# A minibinder against a hydrogenase maturation protease

The target is a hydrogenase maturation protease from Pseudomonadota.

Target sequence: MNDWLIIGIGNRLRRDDAVGPRVVDRLEKRGLQCQEHSGEGAGLISAWEAYPRVLLIDATRSDAKPGTIHQINAIEQTVPTDLFHYSSHQFGVAEAIEMARTLKRLPDQLWLVGIEGENFGYGEELTPQVNNVLDQAEQIILARIRA

Starting binder: GLSPAERREKRKQKVKRDIPTFKRDLIVFDEFLAENQAKMDDLEAKGMEKSAEYKQLRAYYNGVKQQKKDKKIELKERKVELKTFN

A model of the two together, with the target as the first chain:
Amino acid sequence: MNDWLIIGIGNRLRRDDAVGPRVVDRLEKRGLQCQEHSGEGAGLISAWEAYPRVLLIDATRSDAKPGTIHQINAIEQTVPTDLFHYSSHQFGVAEAIEMARTLKRLPDQLWLVGIEGENFGYGEELTPQVNNVLDQAEQIILARIRA
Amino acid sequence: GLSPAERREKRKQKVKRDIPTFKRDLIVFDEFLAENQAKMDDLEAKGMEKSAEYKQLRAYYNGVKQQKKDKKIELKERKVELKTFN
Repeated sequence: MNDWLIIGIGNRLRRDDAVGPRVVDRLEKRGLQCQEHSGEGAGLISAWEAYPRVLLIDATRSDAKPGTIHQINAIEQTVPTDLFHYSSHQFGVAEAIEMARTLKRLPDQLWLVGIEGENFGYGEELTPQVNNVLDQAEQIILARIRA
Repeated sequence: GLSPAERREKRKQKVKRDIPTFKRDLIVFDEFLAENQAKMDDLEAKGMEKSAEYKQLRAYYNGVKQQKKDKKIELKERKVELKTFN
């Protein structure tokens, strides 16, 4: 069995921003090695540095339909910074990946699975569109780490 | 849901985990700042302070530096909070 670290990124109190943590809740019950993370970019690099194979799950905000699942091989391609984070006071997932690439500190394998969110307001519940794709997201991730 | 005692215990365990995690984060941040500074120094020596590569490295440096400042504050707050559980 390949040793993958799976990190669910998000905030459980911000509706669809909880999708990463929610998917890792399911994967952890299957016995996979999972962590939950706020998405602070520099701390994220610290969390993954001891692992050769890493998969990140995060919410996206783009023009895509809510519930759309994006898959990015971050080793082979540059991560779009406009897809995941726009805060001027934070260094997020895409920035962390690109900095780690520049400094040659990426893991051997790094996949980013983005799930398009609809609502990021206060609340613990995912929107129906995002909640309805959790099974699909789980299966996509299982297929990736078994390949 | 959770009783007040159960919420308190979950918070205590999170605080206990956060402290060593944040200390490790700060070490990693310092390593990145040093590596990034070395690259910027090299580009400065080559007169490339206006290059896209230099500007990107400067932005990364500033981002990590801010996250380090925030993490130091969070670590101090966690150490104080841990004492409230005793």

All structures and changes in binding described here are computed predictions, not measurements.

## The hydrophobic patch and the E40 loop

If the template (the best design so far, initially the starting binder) acquires F32A, which way does binding move?

Downward, most likely. On the binder's first helix, F32 lies against target I45, M99, L103 and R105. With alanine, the model cannot place the binder reliably, probably because a methyl group covers too little of this largely hydrophobic patch.

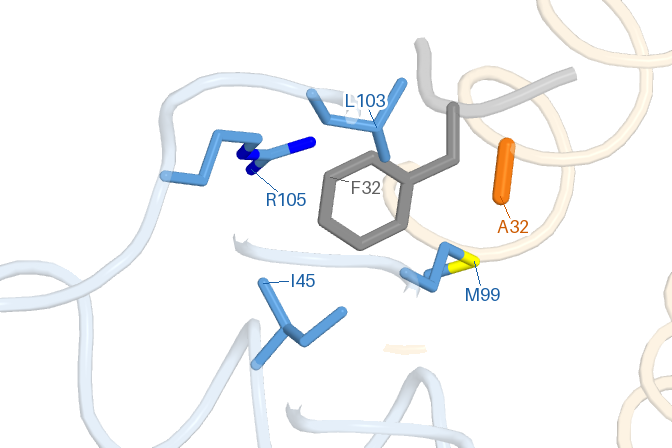
F32A beside target I45, M99, L103 and R105, with the old side chain gray, the new one orange and target residues blue. In every panel, a dashed line is a polar contact in that particular model; the discussion ignores those that don't recur across predictions.

Does the Q67N design bind more tightly or more loosely than the template?

Far more tightly, by prediction. On the second helix, Q67 touches target E40 and F91 and hydrogen-bonds to the F91 backbone. The shorter asparagine rests against target E40 and A42 and bonds to the backbone of G41 and A42, which may anchor the helix better. Binder F32 also gains target A42, while binder Y60 loses target F91 and E98. This design becomes the template.

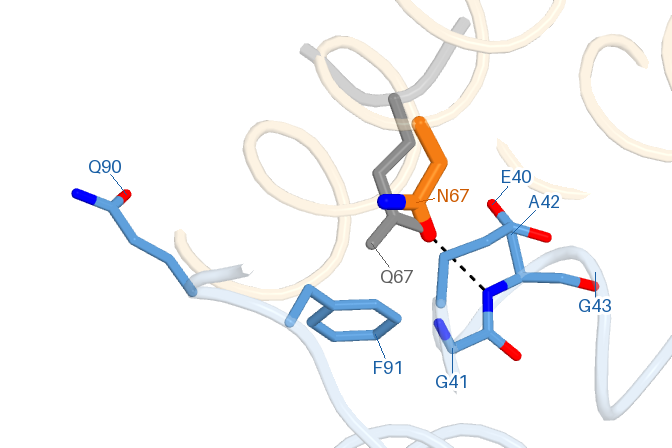
Q67N near target E40, G41, A42 and F91.

## Around target A42, F91 and R105

Is D25Q/E35S/G63E likely to strengthen binding?

No, it probably weakens it greatly. In the template, D25 hydrogen-bonds to target S46, E35 forms a salt bridge with target R105, and G63 grazes target F91. The new design has no dependable pose. Losing the bridge or adding charge near target E95 could hurt, but the edits cannot be separated.

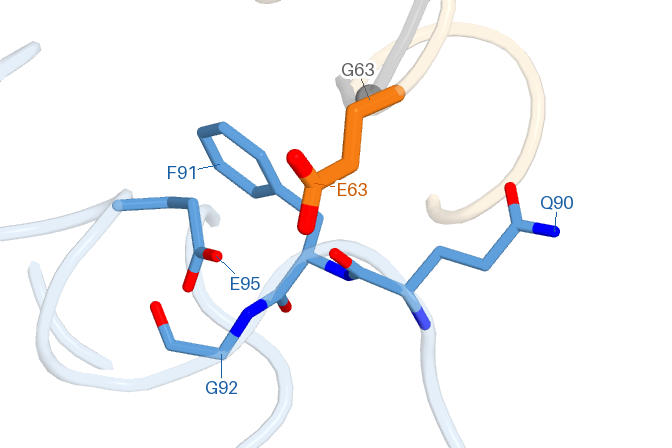
G63E overlaid on the template's pose, near target F91 and E95.

Does Y60Q strengthen binding to the target?

No, predicted binding gets much weaker. Binder Y60 leans on target M99 and T102, and with glutamine no reliable arrangement emerges. This template may depend on the ring's broad surface.

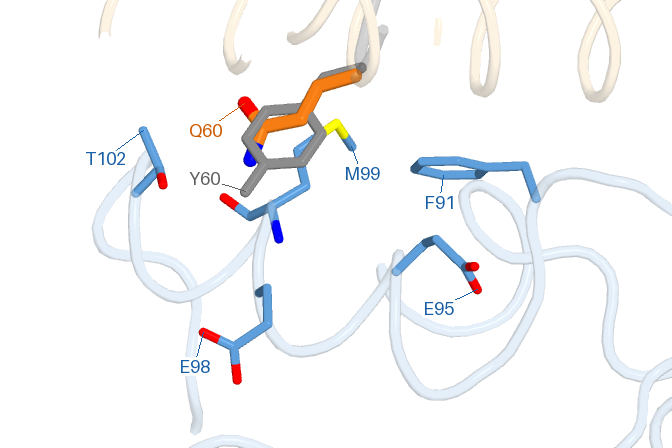
Y60Q overlaid on the template's pose, near target F91, M99 and T102.

Suppose the template acquires F29K: where does binding go?

Sharply downward, most likely. Binder F29 covers target A42 and G43, whose small size lets a flat ring approach closely. Lysine only brushes target G41, E95 and M99, and the binder sits differently. A flexible, charged chain seems a poor substitute for the ring.

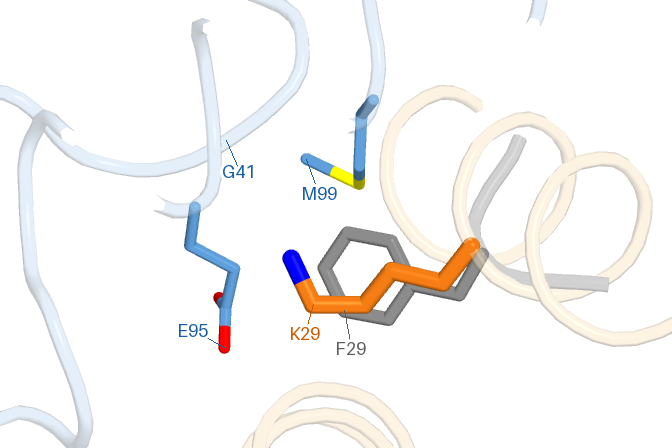
F29K near target G41, E95 and M99, with the old binder overlaid on the new pose.

Is binding tighter or looser with G63S?

Looser, the model predicts. Binder G63 hardly reaches target F91, whereas serine contacts and hydrogen-bonds to target E95 in a different pose. The new bond apparently does not make up for the rearrangement.

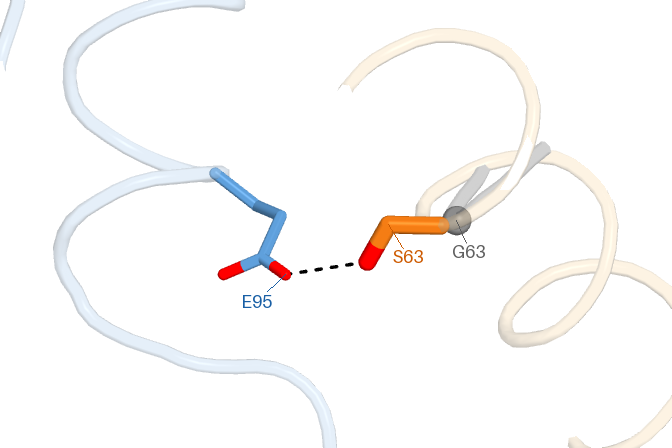
G63S beside target E95, with the old binder overlaid on the new pose.

Is E35R likely to improve binding?

No, it probably weakens it severely. The edit replaces the binder's salt-bridge partner for target R105 with another positive charge, and no trustworthy pose results. Repulsion in place of attraction is a plausible cause.

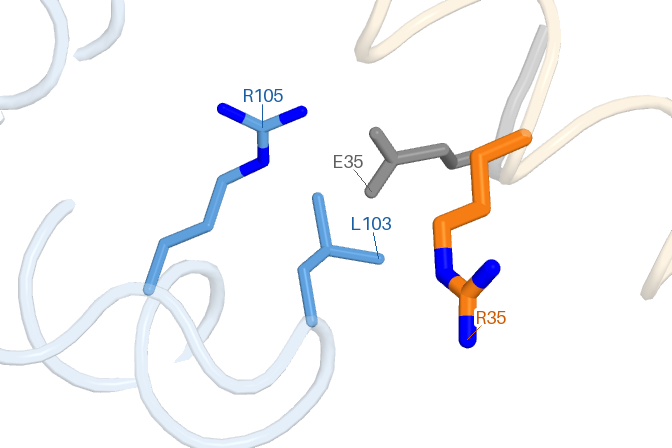
E35R overlaid on the template's pose, near target L103 and R105.

Does F29I strengthen binding?

No, computed binding gets much weaker. Isoleucine keeps target A42 but loses G43, and the pose shifts. Binder V28 leaves target S46, binder F32 trades target A42 and I45 for T102, and binder D25 approaches the like-charged target E40. Together with F29K, this suggests that the ring's shape matters and hydrophobicity alone is insufficient.

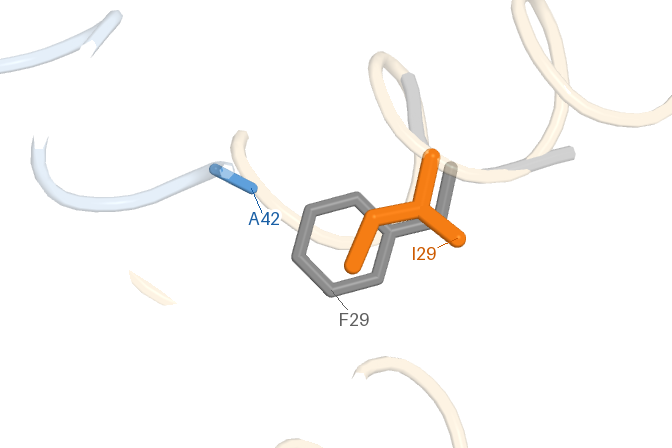
F29I beside target A42, with the old binder overlaid on the new pose.

## The target helix bearing M99 and L103

If the template takes on N36T, which way does binding move?

Upward, most likely. Binder N36, on the first helix, only skims target M99 and L103, while threonine settles against L103. Its methyl group probably suits that leucine better than a polar amide does. This design is the new template.

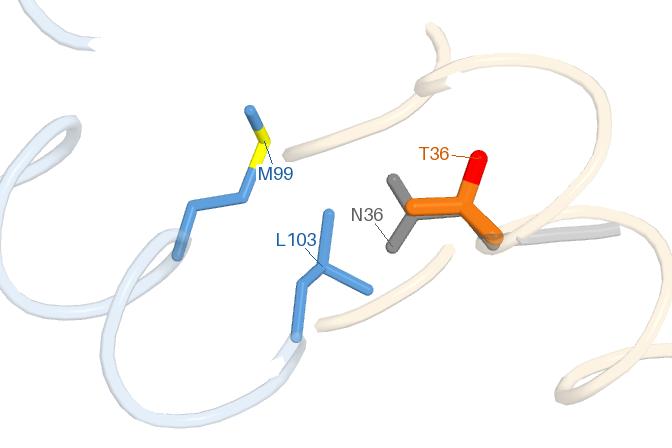
N36T beside target M99 and L103.

On this template, does Y60Q bind more tightly or more loosely?

More loosely, by prediction. Here Y60 contacts target F91, M99 and T102 and hydrogen-bonds to the backbone of target E98. Glutamine retains only M99, which may explain the loss. The penalty is smaller than before, so the surrounding sequence appears to matter.

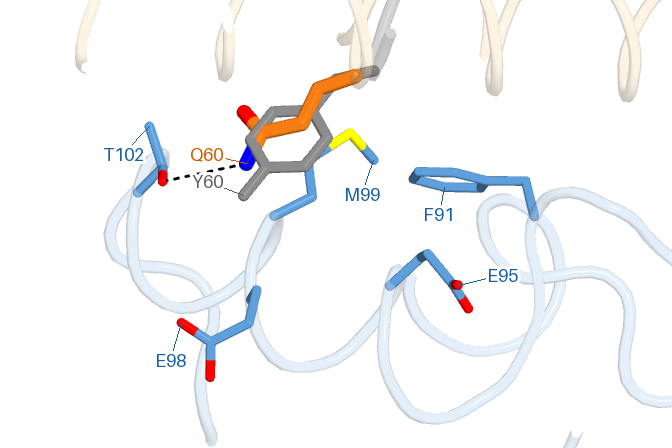
Y60Q among target F91, E98, M99 and T102.

Is D25M/Q56T/Y60N likely to strengthen binding?

No, it probably weakens it greatly. Methionine cannot reproduce D25's hydrogen bond to target S46, and asparagine lacks the reach of Y60. Binder Q56 has no consistent target contact to lose. The model finds no convincing pose, and no single edit can be blamed.

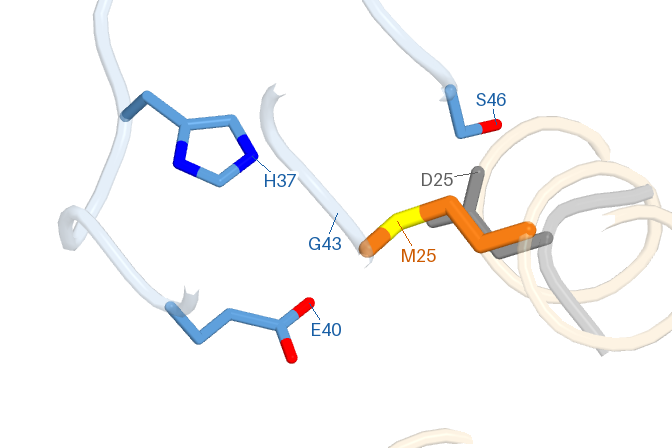
D25M overlaid on the template's pose, near target E40, G43 and S46.

Does F32I/Y60N/G63F make binding stronger?

No, predicted binding gets far weaker. I32 keeps the hydrophobic patch but loses target A42, N60 holds only target M99, and F63 reaches target Q90 and F91. Binder N67 swaps its bond to the target A42 backbone for one to E40, and binder K71 loses its salt bridge with target E40. The added ring may disturb this anchoring, though the design does not isolate it.

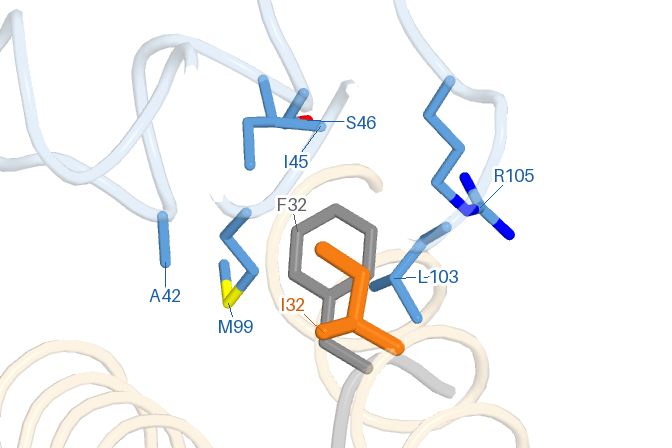
F32I among target A42, I45, M99, L103 and R105.

Suppose the template acquires E31Q/F32L/Y60Q: which way does binding move?

Upward, most likely. On the first helix, Q31 hydrogen-bonds to target R105 in place of a salt bridge. L32 keeps target A42, I45 and R105 but releases M99 and L103, and Q60 touches target F91 and M99. Binder E35 gains target L103, while binder E74 nears the like-charged target E40.

These contacts do not readily explain the gain. Since Y60Q alone is unfavorable, its effect seems to be offset or altered by its companions. All three edits enter the template.

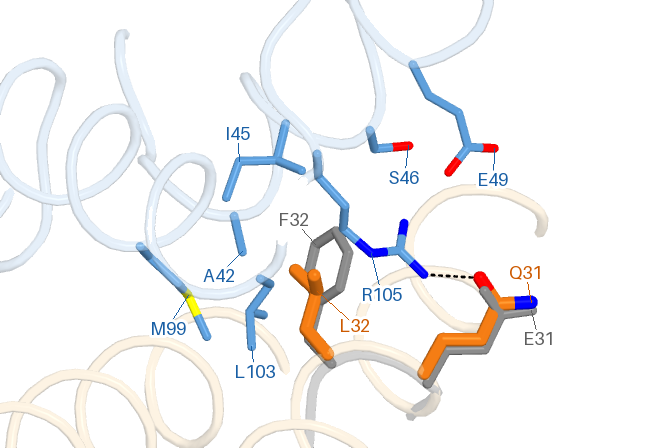
F32L and E31Q near target A42, I45, L103 and R105.

## Around target S46 and the E40 loop

Does R24T/D25F/N67K bind more tightly or more loosely than the template?

Far more loosely, the model predicts. Binder R24 makes only glancing contact with target S46, but D25 hydrogen-bonds to it, and N67 bonds to the target A42 backbone. The design cannot be placed reliably. Replacing both short polar side chains with larger ones may be responsible, with each edit's share unknown.

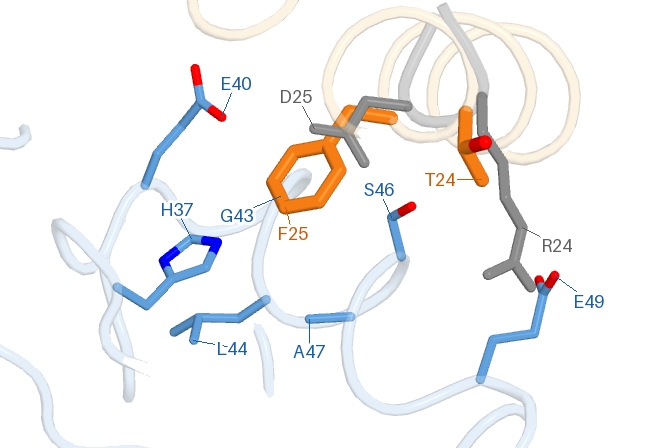
D25F and R24T overlaid on the template's pose, near target G43, S46 and E49.

Is V28K likely to strengthen binding?

No, it probably weakens it. Like valine, lysine at this first-helix position touches target S46, and it adds a salt bridge with target E49. However, binder Q31 loses its hydrogen bond to target R105. The extra positive charge near that arginine may cost more than the bridge returns.

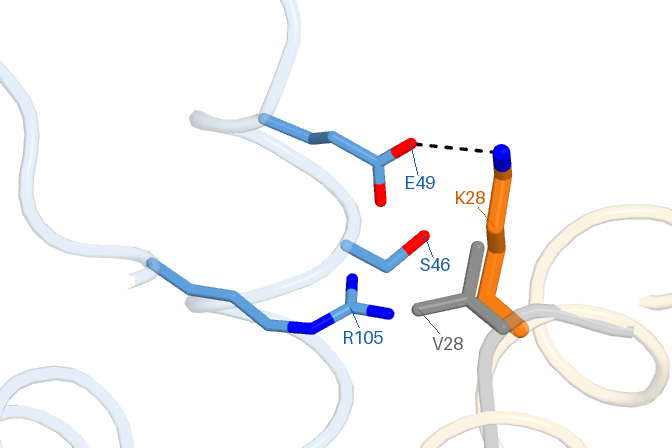
V28K among target S46, E49 and R105.

Does V64T strengthen binding?

No, predicted binding stays about the same, and the template keeps valine. On the second helix, V64 contacts target A42, F91 and M99, while the similarly shaped threonine keeps only A42. The lost contacts apparently contribute little.

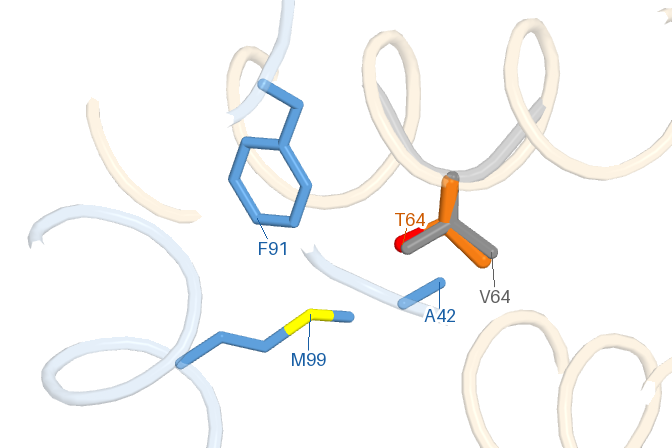
V64T near target A42, F91 and M99.

If the template acquires V28A, where does binding go?

Steeply downward, most likely. Alanine scarcely reaches target S46, where valine sits snugly. Binder N67 gains a bond to the target G41 backbone, but binder Q31, K39 and V64 lose target R105, T102 and F91, respectively. Valine's compact bulk may help seat the whole binder.

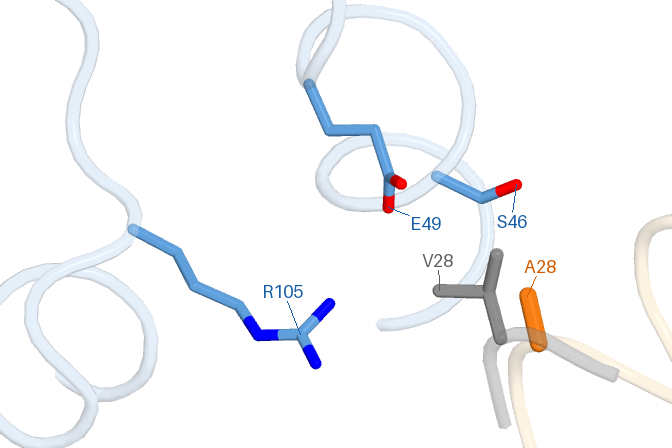
V28A near target S46, E49 and R105.

Is binding tighter or looser with G63I/V64M/N67W?

Much looser, by prediction. I63 meets target F91, M64 keeps only target M99, and W67 spreads over target G41, F91, E95 and M99 without asparagine's backbone bond. On the other helix, L32 gains target L103, but F29, Q31 and E35 lose target G43, R105 and L103, respectively. The combined bulk plausibly unsettles both helices.

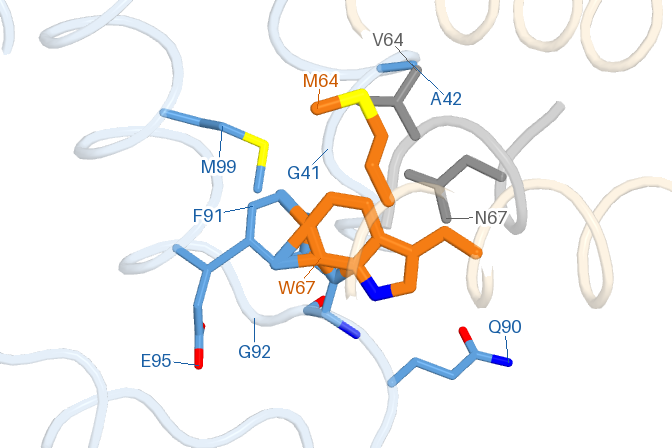
N67W and V64M among target G41, A42, F91, E95 and M99.

## What this target wants from a binder

The best design carries E31Q/F32L/N36T/Y60Q/Q67N. It is predicted to bind far better than the starting binder, with a confidently modelled interface.

Final binder: GLSPAERREKRKQKVKRDIPTFKRDLIVFDQLLAETQAKMDDLEAKGMEKSAEYKQLRAQYNGVKQNKKDKKIELKERKVELKTFN

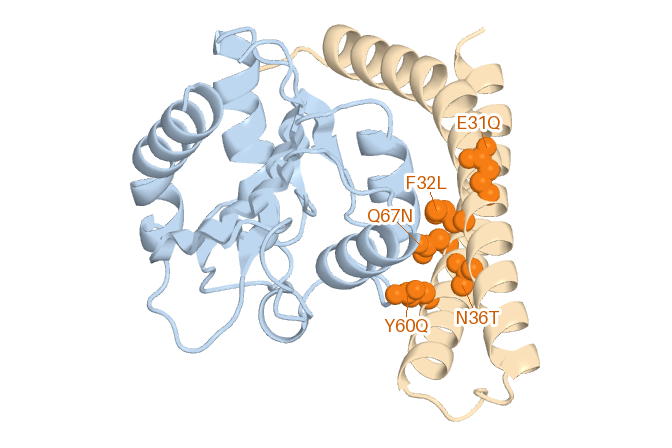
The final complex, with the target pale blue, the binder pale orange and side chains that differ from the start as orange spheres.

On the binder's first helix, the predictions favor an aromatic ring at 29 over target A42 and G43, compact valine at 28 against target S46, and a substantial hydrophobic side chain at 32 beside target I45. They favor glutamate at 35 opposite target R105, with a polar partner for that arginine at 31. Threonine is preferred to asparagine at 36, although its contact with target L103 is not evident in the final model. Binder D25 bonds to target S46 and binder K39 rests against target T102 and L103, but neither is tested alone.

On the second helix, the clearest preference is asparagine at 67, bonding to the target backbone at A42, with K71 pairing with target E40 nearby. Glycine at 63 fares better than any design replacing it, and 64 accepts valine or threonine. Position 60 depends on context: glutamine succeeds only alongside E31Q/F32L.

The predictions argue against alanine at 28 or 32, positive charge at 28, 29 or 35, and crowding positions 63, 64 and 67 together. A new hydrogen bond or salt bridge offers no expected gain here when it comes with a changed pose or a lost bond to target R105.